# Side-chain swaps in a minibinder against a Bradyrhizobium AlpA regulator

The site on this target, an AlpA family transcriptional regulator from Bradyrhizobium, mixes exposed hydrophobic side chains with lysines, arginines and glutamates. A binder must cover the nonpolar surface without stranding the charges beside it. The structures and binding outcomes described here are all predictions, unsupported by affinity measurements.

Target sequence: MSIVFLRLPAVKERTGLKETTIYKGIAERTFPPSIPLTERCVGWREDQIVAWCEAKAEGRAIRFDAPAPAKRKRLRA

Starting 86-residue binder: QLEDALDSPDNKIILKGFLIANGYSEPYPHYGYYDPTDSPEQQAAREAANRIADRFLKENDGDVDALVNKKEERRAAIRAMRIIDQ

Here is the predicted structure of the unmutated complex.
């Protein structure tokens, strides 16, 4: 199994970032986006967190795919 | 002052990221992410930020962009998130 999902505490531990810094990066596409695992939880791919850490250690800029669409459809009519 | 810092342009971006990370793109009830390392103060602050977002989005048909632009609600959520970061 080569794909691992990390939850927020593990992401904070691995990156050393405060939670608000992570949120800013997600919105700016400079930090890996969360991925819905169930309707009530999200996770981060470990390989993307590793890639982010490697880019930071090397002083490289890195970009990630856009977060969820800027305007989301409501399910309610 | 502290209140000026709460109106920083970065705080709109931070709030947007919070909403994305906590799944507020969905019409279903959202649960704030539980972090077992939180102090009681941090846990309460996380719950407060999620309550602000949940209440406002229910009252405004889930319009995430409207919440990001509501100054008082944004400030309250950011204040809570700064406690989470402590």
């Amino acid at each position: 199994m080569s794909i691992v999902f990390l939850r927020l505490p593990a992401v904070k531990e691995r990156t050393g970032l405060k939670e608000t810094t992570i949120y800013k990066g997600i919105a700016e596409r400079t930090f890996p986006p969360s991925i819905p695992l169930t309707e009530r939880c999200v996770g981060w791919r470990e390989d993307q967190i590793v890639a982010w850490c490697e880019a930071k250690a090397e002083g490289r800029a890195i970009r990630f795919d856009a977060p969820a669409p800027a305007k989301r459809k409501r399910l309610r009519a | 002052q502290l209140e000026d810092a709460l109106d920083s342009p970065d705080n709109k971006i931070i709030l947007k990221g919070f909403l994305i990370a906590n799944g507020y793109s969905e019409p279903y009830p959202h649960y704030g992410y539980y972090d077992p390392t939180d102090s009681p103060e941090q846990q309460a602050a996380r719950e407060a930020a999620n309550r602000i977002a949940d209440r406002f989005l229910k009252e405004n048909d889930g319009d995430v962009d409207a919440l990001v632009n509501k100054k008082e609600e944004r400030r309250a959520a950011i204040r809570a998130m700064r406690i989470i970061d402590q």

The binder's helix 2 lies against target Thr20, Tyr23, Lys24, Ile26 and Glu28, with further contacts from loops and helices 3 and 5. Every swap is in the binder. Each variant is built on and compared with the reference, the best design so far, which is retained unless a replacement is stated.

## Helix 2 and outlying positions

In Phe18Tyr + Asp65Glu, the original phenylalanine rests against target Tyr23, while Asp65 in helix 4 has no stable partner. The variant is predicted to bind worse and cannot be docked with confidence. The added hydroxyl may suit the ring contact poorly, but the two swaps are not separated.

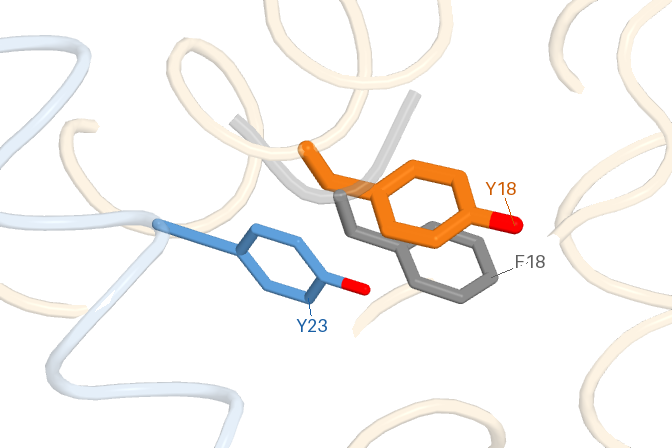
Phe18Tyr beside target Tyr23, with the old side chain in gray, the new one in orange and target residues in blue. In every panel, a dashed line is a polar contact in that particular model; some don't hold up in repeat predictions, and the text doesn't count them.

Ile13Val + Tyr28Asp shortens a side chain lying against target Lys24 and Glu28 and charges a loop position with no lasting target contact. Computed binding is essentially unchanged. The pose moves, but Val13 keeps both partners and Asp28 finds none, suggesting that the smaller branched residue suffices.

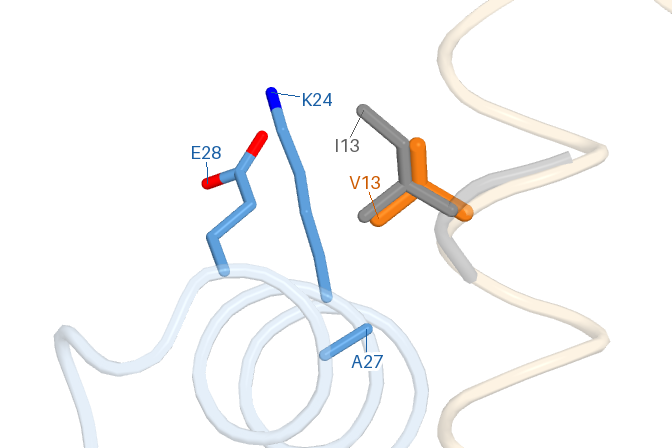
Ile13Val near target Lys24, Ala27 and Glu28.

Asp10Trp replaces a helix 2 carboxylate that lies against target Lys24 and forms a salt bridge with it. The calculation disfavors the swap and yields no reliable pose. Lost charge pairing, added bulk or both could be responsible.

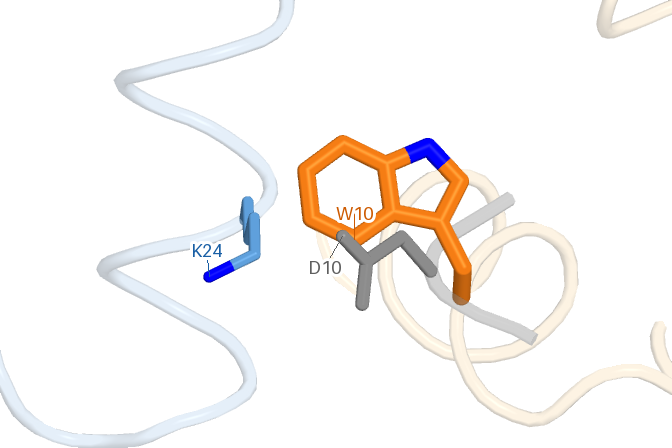
Asp10Trp beside target Lys24.

## The loop after helix 2 and the adjoining helix 3

Tyr31Glu + Arg46Tyr alters a loop tyrosine that grazes target Arg40 and a helix 3 arginine that pairs with target Glu19, despite the like charge of target Lys12 nearby. This variant ranks worse, and its placement is uncertain. The Glu19 salt bridge may be worth more than relief from repulsion, although Glu31 could also contribute.

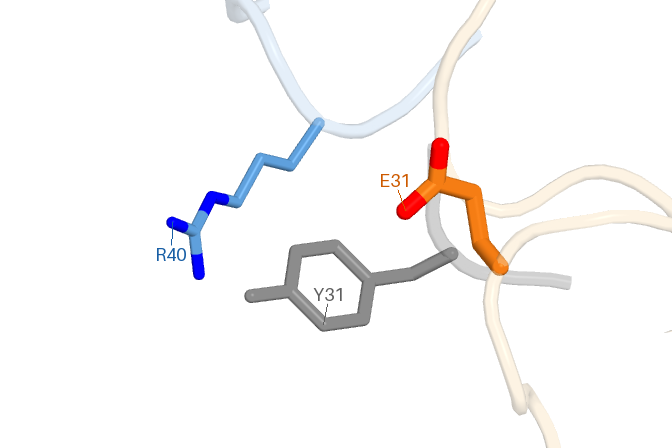
Tyr31Glu near target Arg40, with the variant overlaid on the earlier pose.

Asp10Trp + Ser25Tyr again removes the salt bridge to target Lys24, and also enlarges a loop serine with no steady partner. Computed binding goes down, with no dependable pose. Asp10Trp does the same alone, so Tyr25 evidently offers no rescue.

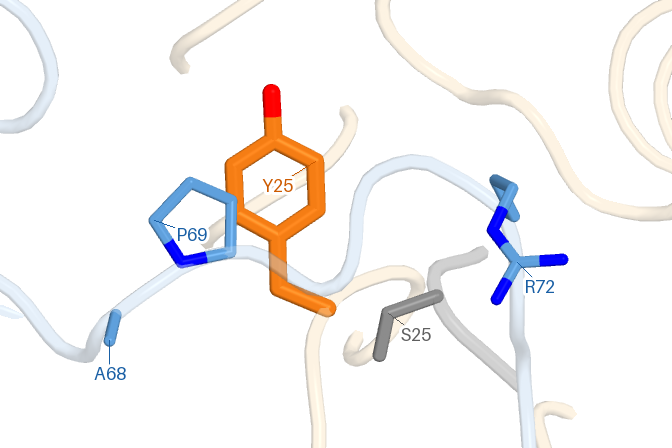
Ser25Tyr near target Ala68, Pro69 and Arg72.

Tyr31Met exchanges the ring that brushes target Arg40 for a flexible nonpolar chain. It is predicted to be tolerated, with no appreciable gain. The binder shifts and Met31 makes no persistent contact, so the ring appears dispensable. This points tentatively to Arg46Tyr in the earlier pair, though methionine is no test of glutamate's charge.

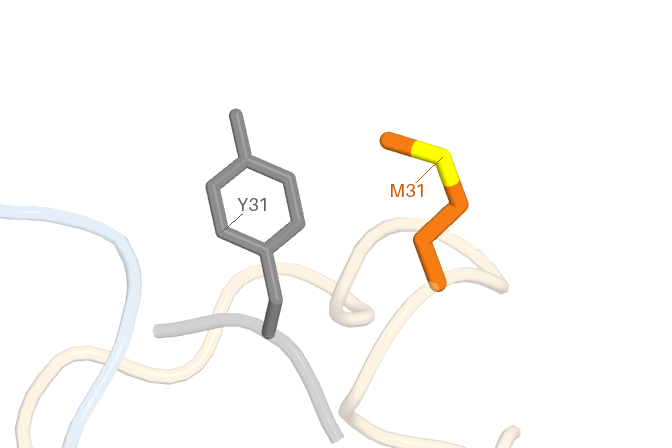
Tyr31Met, with the old binder overlaid on the new pose and no target residue close enough to draw.

Glu26Tyr + Ala49Leu changes a loop residue and a helix 3 residue, neither in steady contact with the target. The variant is predicted to bind far better and becomes the reference, carrying both swaps forward. Tyr26 only skims target Glu39, and Leu49 has no stable target partner. As the pose shifts, binder Met81 leaves target Tyr23 and binder Ile84 leaves target Glu19. These contacts do not explain the gain. Removing an acid near Glu39 or improving the binder's internal packing might, but neither swap can be credited alone.

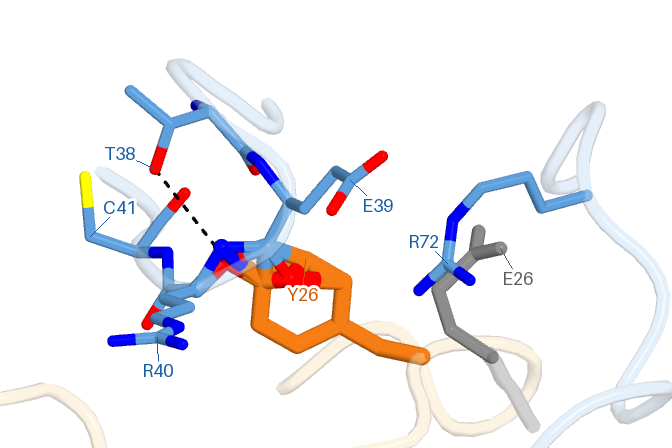
Glu26Tyr near target Thr38, Glu39, Arg40, Cys41 and Arg72.

Ile14Thr + Tyr26Phe makes a helix 2 residue lying on target Thr20 and Lys24 smaller and more polar, and removes the hydroxyl from the ring near target Glu39. It ranks far worse, with no trustworthy pose. Threonine's polarity or modest helix propensity could matter, as could the missing hydroxyl.

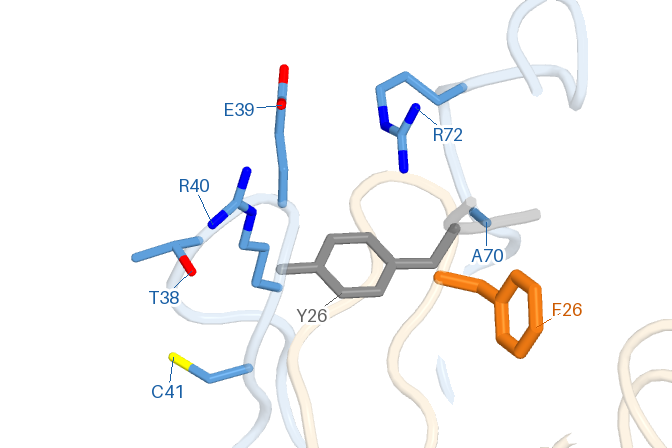
Tyr26Phe near target Glu39, Arg40 and Arg72, with the variant overlaid on the earlier pose.

Tyr33Glu replaces a loop ring that covers target Leu8 and Pro9. Computed binding stays about level. In a shifted pose, Glu33 instead lies along target Arg7 and forms a salt bridge with it, apparently trading hydrophobic contact for charge pairing of similar value.

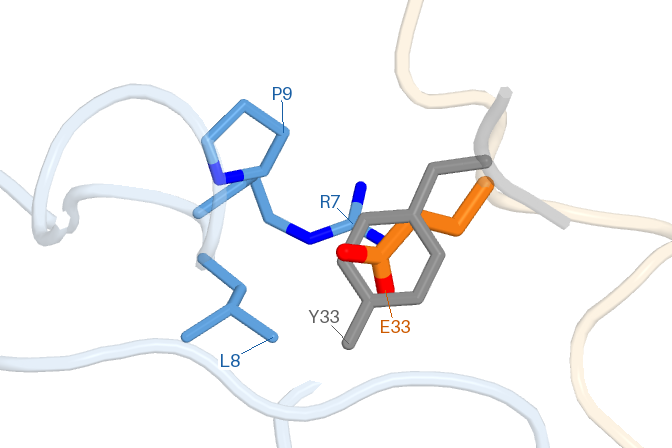
Tyr33Glu near target Arg7, Leu8 and Pro9.

## The surface around target Tyr23

In Phe18Leu + Pro27Gln, the outgoing phenylalanine contacts target Tyr23 and the loop proline contacts target Arg76. The pair is predicted to be severely damaging. Leu18 still reaches Tyr23, while Gln27 has no lasting partner. Loss of aromatic packing, the Arg76 contact or proline's restraint on the loop may each play a part.

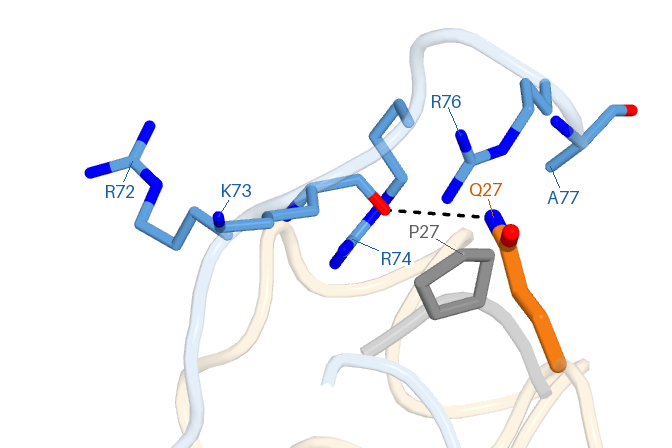
Pro27Gln near target Arg72, Lys73, Arg74, Arg76 and Ala77.

Gly17Asp + Glu59Arg adds a side chain where helix 2 passes lightly over target Tyr23, Ile26 and Ala27, and reverses a helix 3 charge with no steady target partner. Computed binding falls sharply, and no convincing pose emerges. A carboxylate probably fits this close, largely nonpolar approach badly, although Arg59 is not excluded as a cause.

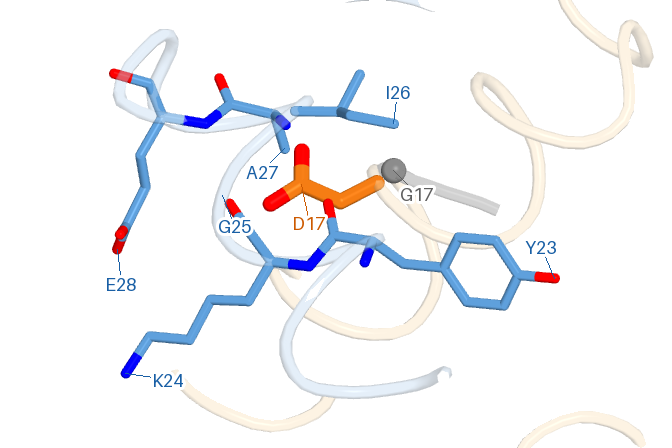
Gly17Asp near target Tyr23, Ile26 and Ala27, with the variant overlaid on the earlier pose.

Phe18Tyr + Ala21Leu enlarges two residues that flank target Tyr23, of which Ala21 also makes a backbone hydrogen bond to target Ser34. The calculation strongly disfavors this variant. Both new residues contact Tyr23, as binder Ile14 now does, and Leu21 reaches target Trp44, but the Ser34 bond is gone. The extra bulk may prevent a close backbone approach, and the new hydroxyl may carry its own cost.

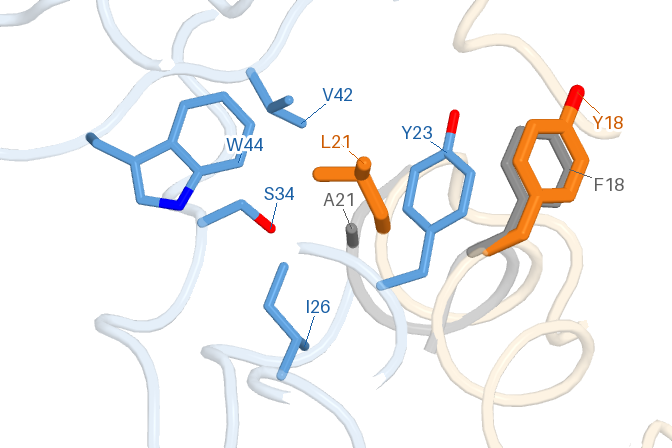
Ala21Leu and Phe18Tyr near target Tyr23, Ile26, Ser34, Val42 and Trp44.

Gly17Glu, on its own, changes the glycine that skims target Tyr23, Ile26 and Ala27. It is predicted to bind far worse and cannot be placed reliably. An acid here is therefore enough to do the damage, consistent with the aspartate variant, though size and charge remain unseparated.

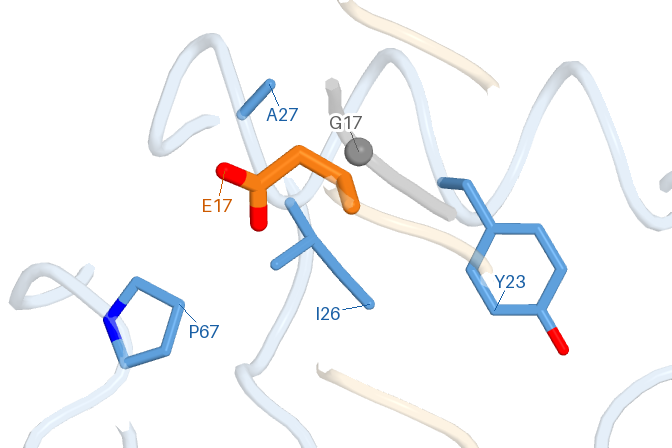
Gly17Glu near target Tyr23, Ile26, Ala27 and Pro67.

Phe18Tyr + Ser25Glu pairs the hydroxyl on the ring facing target Tyr23 with an acid at a loop position lacking steady contacts. Computed binding goes down steeply. Tyr18 stays against Tyr23 and Glu25 gains no partner, so the contacts offer no explanation. Every variant containing Tyr18 ranks worse, which casts suspicion on the hydroxyl without isolating it.

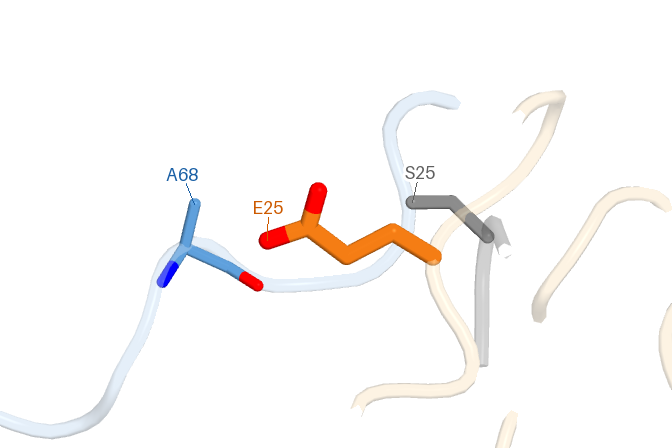
Ser25Glu near target Ala68, with the old binder overlaid on the new pose.

## The flanks of helix 2

Ile20Glu puts a charge in place of a side chain resting on target Ile26 and Pro67. The swap is favored by the calculation and joins the reference. Glu20 forms a salt bridge with target Arg29. In the adjusted pose, binder Asn22 hydrogen-bonds to target Tyr23 and binder Asp61 pairs with target Arg72. These polar contacts plausibly outweigh the lost packing because, unlike the acids at position 17, Glu20 has an opposite charge to meet.

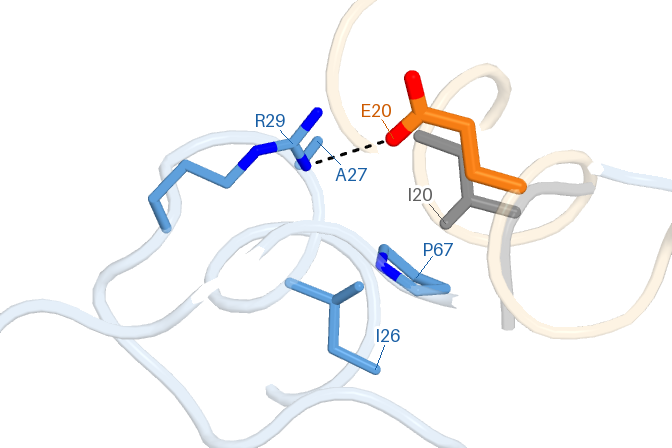
Ile20Glu near target Ile26, Ala27, Arg29 and Pro67.

Ile14Gly + Asp61Met removes the side chain lying on target Thr20 and Lys24, together with the loop carboxylate paired with target Arg72. The variant ranks far worse and has no well-defined pose. Glycine may loosen helix 2, and methionine cannot form the salt bridge, so either swap could be responsible.

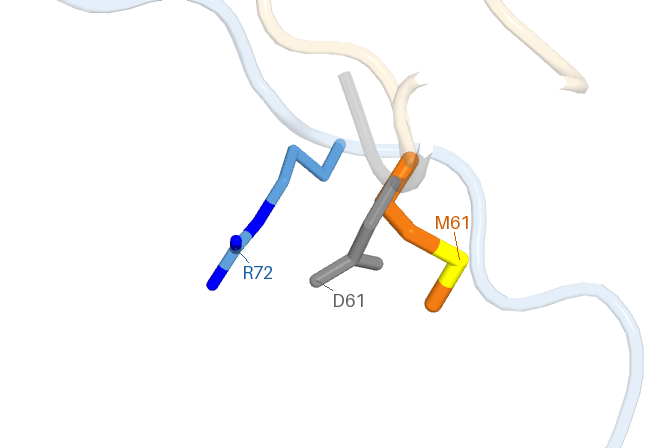
Asp61Met near target Arg72, with the variant overlaid on the earlier pose.

Ile14Ala + Asp65Glu trims the same contact with target Thr20 and Lys24 to a methyl group and lengthens the unpartnered acid in helix 4. The pair is predicted to be advantageous, and both swaps enter the reference. Ala14 keeps Thr20, binder Asp10 gains packing against Lys24, and Glu65 makes no stable target contact. Alanine favors helices more than threonine or glycine does, which could reconcile the position 14 results, but each includes a second swap.

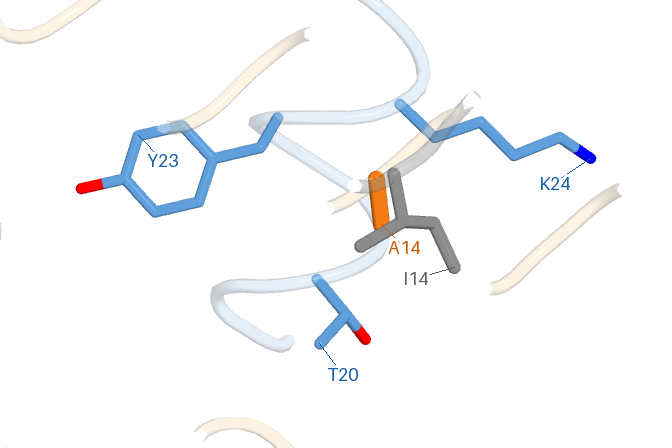
Ile14Ala near target Thr20, Tyr23 and Lys24.

## The complete interface

The best design overall carries Ile14Ala + Ile20Glu + Glu26Tyr + Ala49Leu + Asp65Glu. It is predicted to bind far better than the starting design, with a confidently modelled interface.

Final sequence: QLEDALDSPDNKIALKGFLEANGYSYPYPHYGYYDPTDSPEQQAAREALNRIADRFLKENDGDVEALVNKKEERRAAIRAMRIIDQ

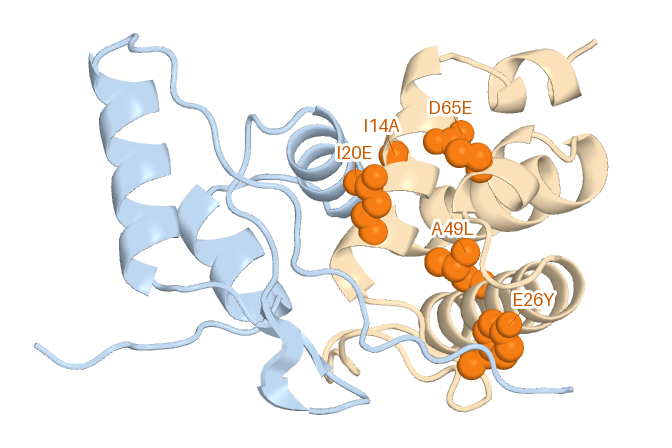
The final complex, with the target in pale blue, the binder in pale orange and side chains that differ from the start as orange spheres.

The predictions favor a binder whose helix 2 fits closely around target Tyr23, using Phe18, a small Ala21 and a hydrogen bond from Asn22, with glycine at position 17. Nonpolar residues continue this face: isoleucine or valine at 13 against target Lys24 and Glu28, and alanine at 14 against target Thr20.

Complementary charges border this patch, with binder Asp10 meeting target Lys24, Glu20 meeting Arg29 and Arg46 meeting Glu19. Binder position 33 accepts either tyrosine over target Leu8 and Pro9 or glutamate beside target Arg7. In helix 5, Met81 rests on target Thr20 and Asp85 hydrogen-bonds to the backbone of target Glu19 and Thr20, though neither is tested by a swap. Binder Tyr26 and Leu49 are favored as a pair, for reasons the contacts leave open.

The clearest things to avoid are an acid at binder position 17 and tryptophan at 10. Evidence from paired swaps also argues against replacing Phe18, Pro27, Arg46 or Asp61, enlarging Ala21, or putting threonine or glycine at 14.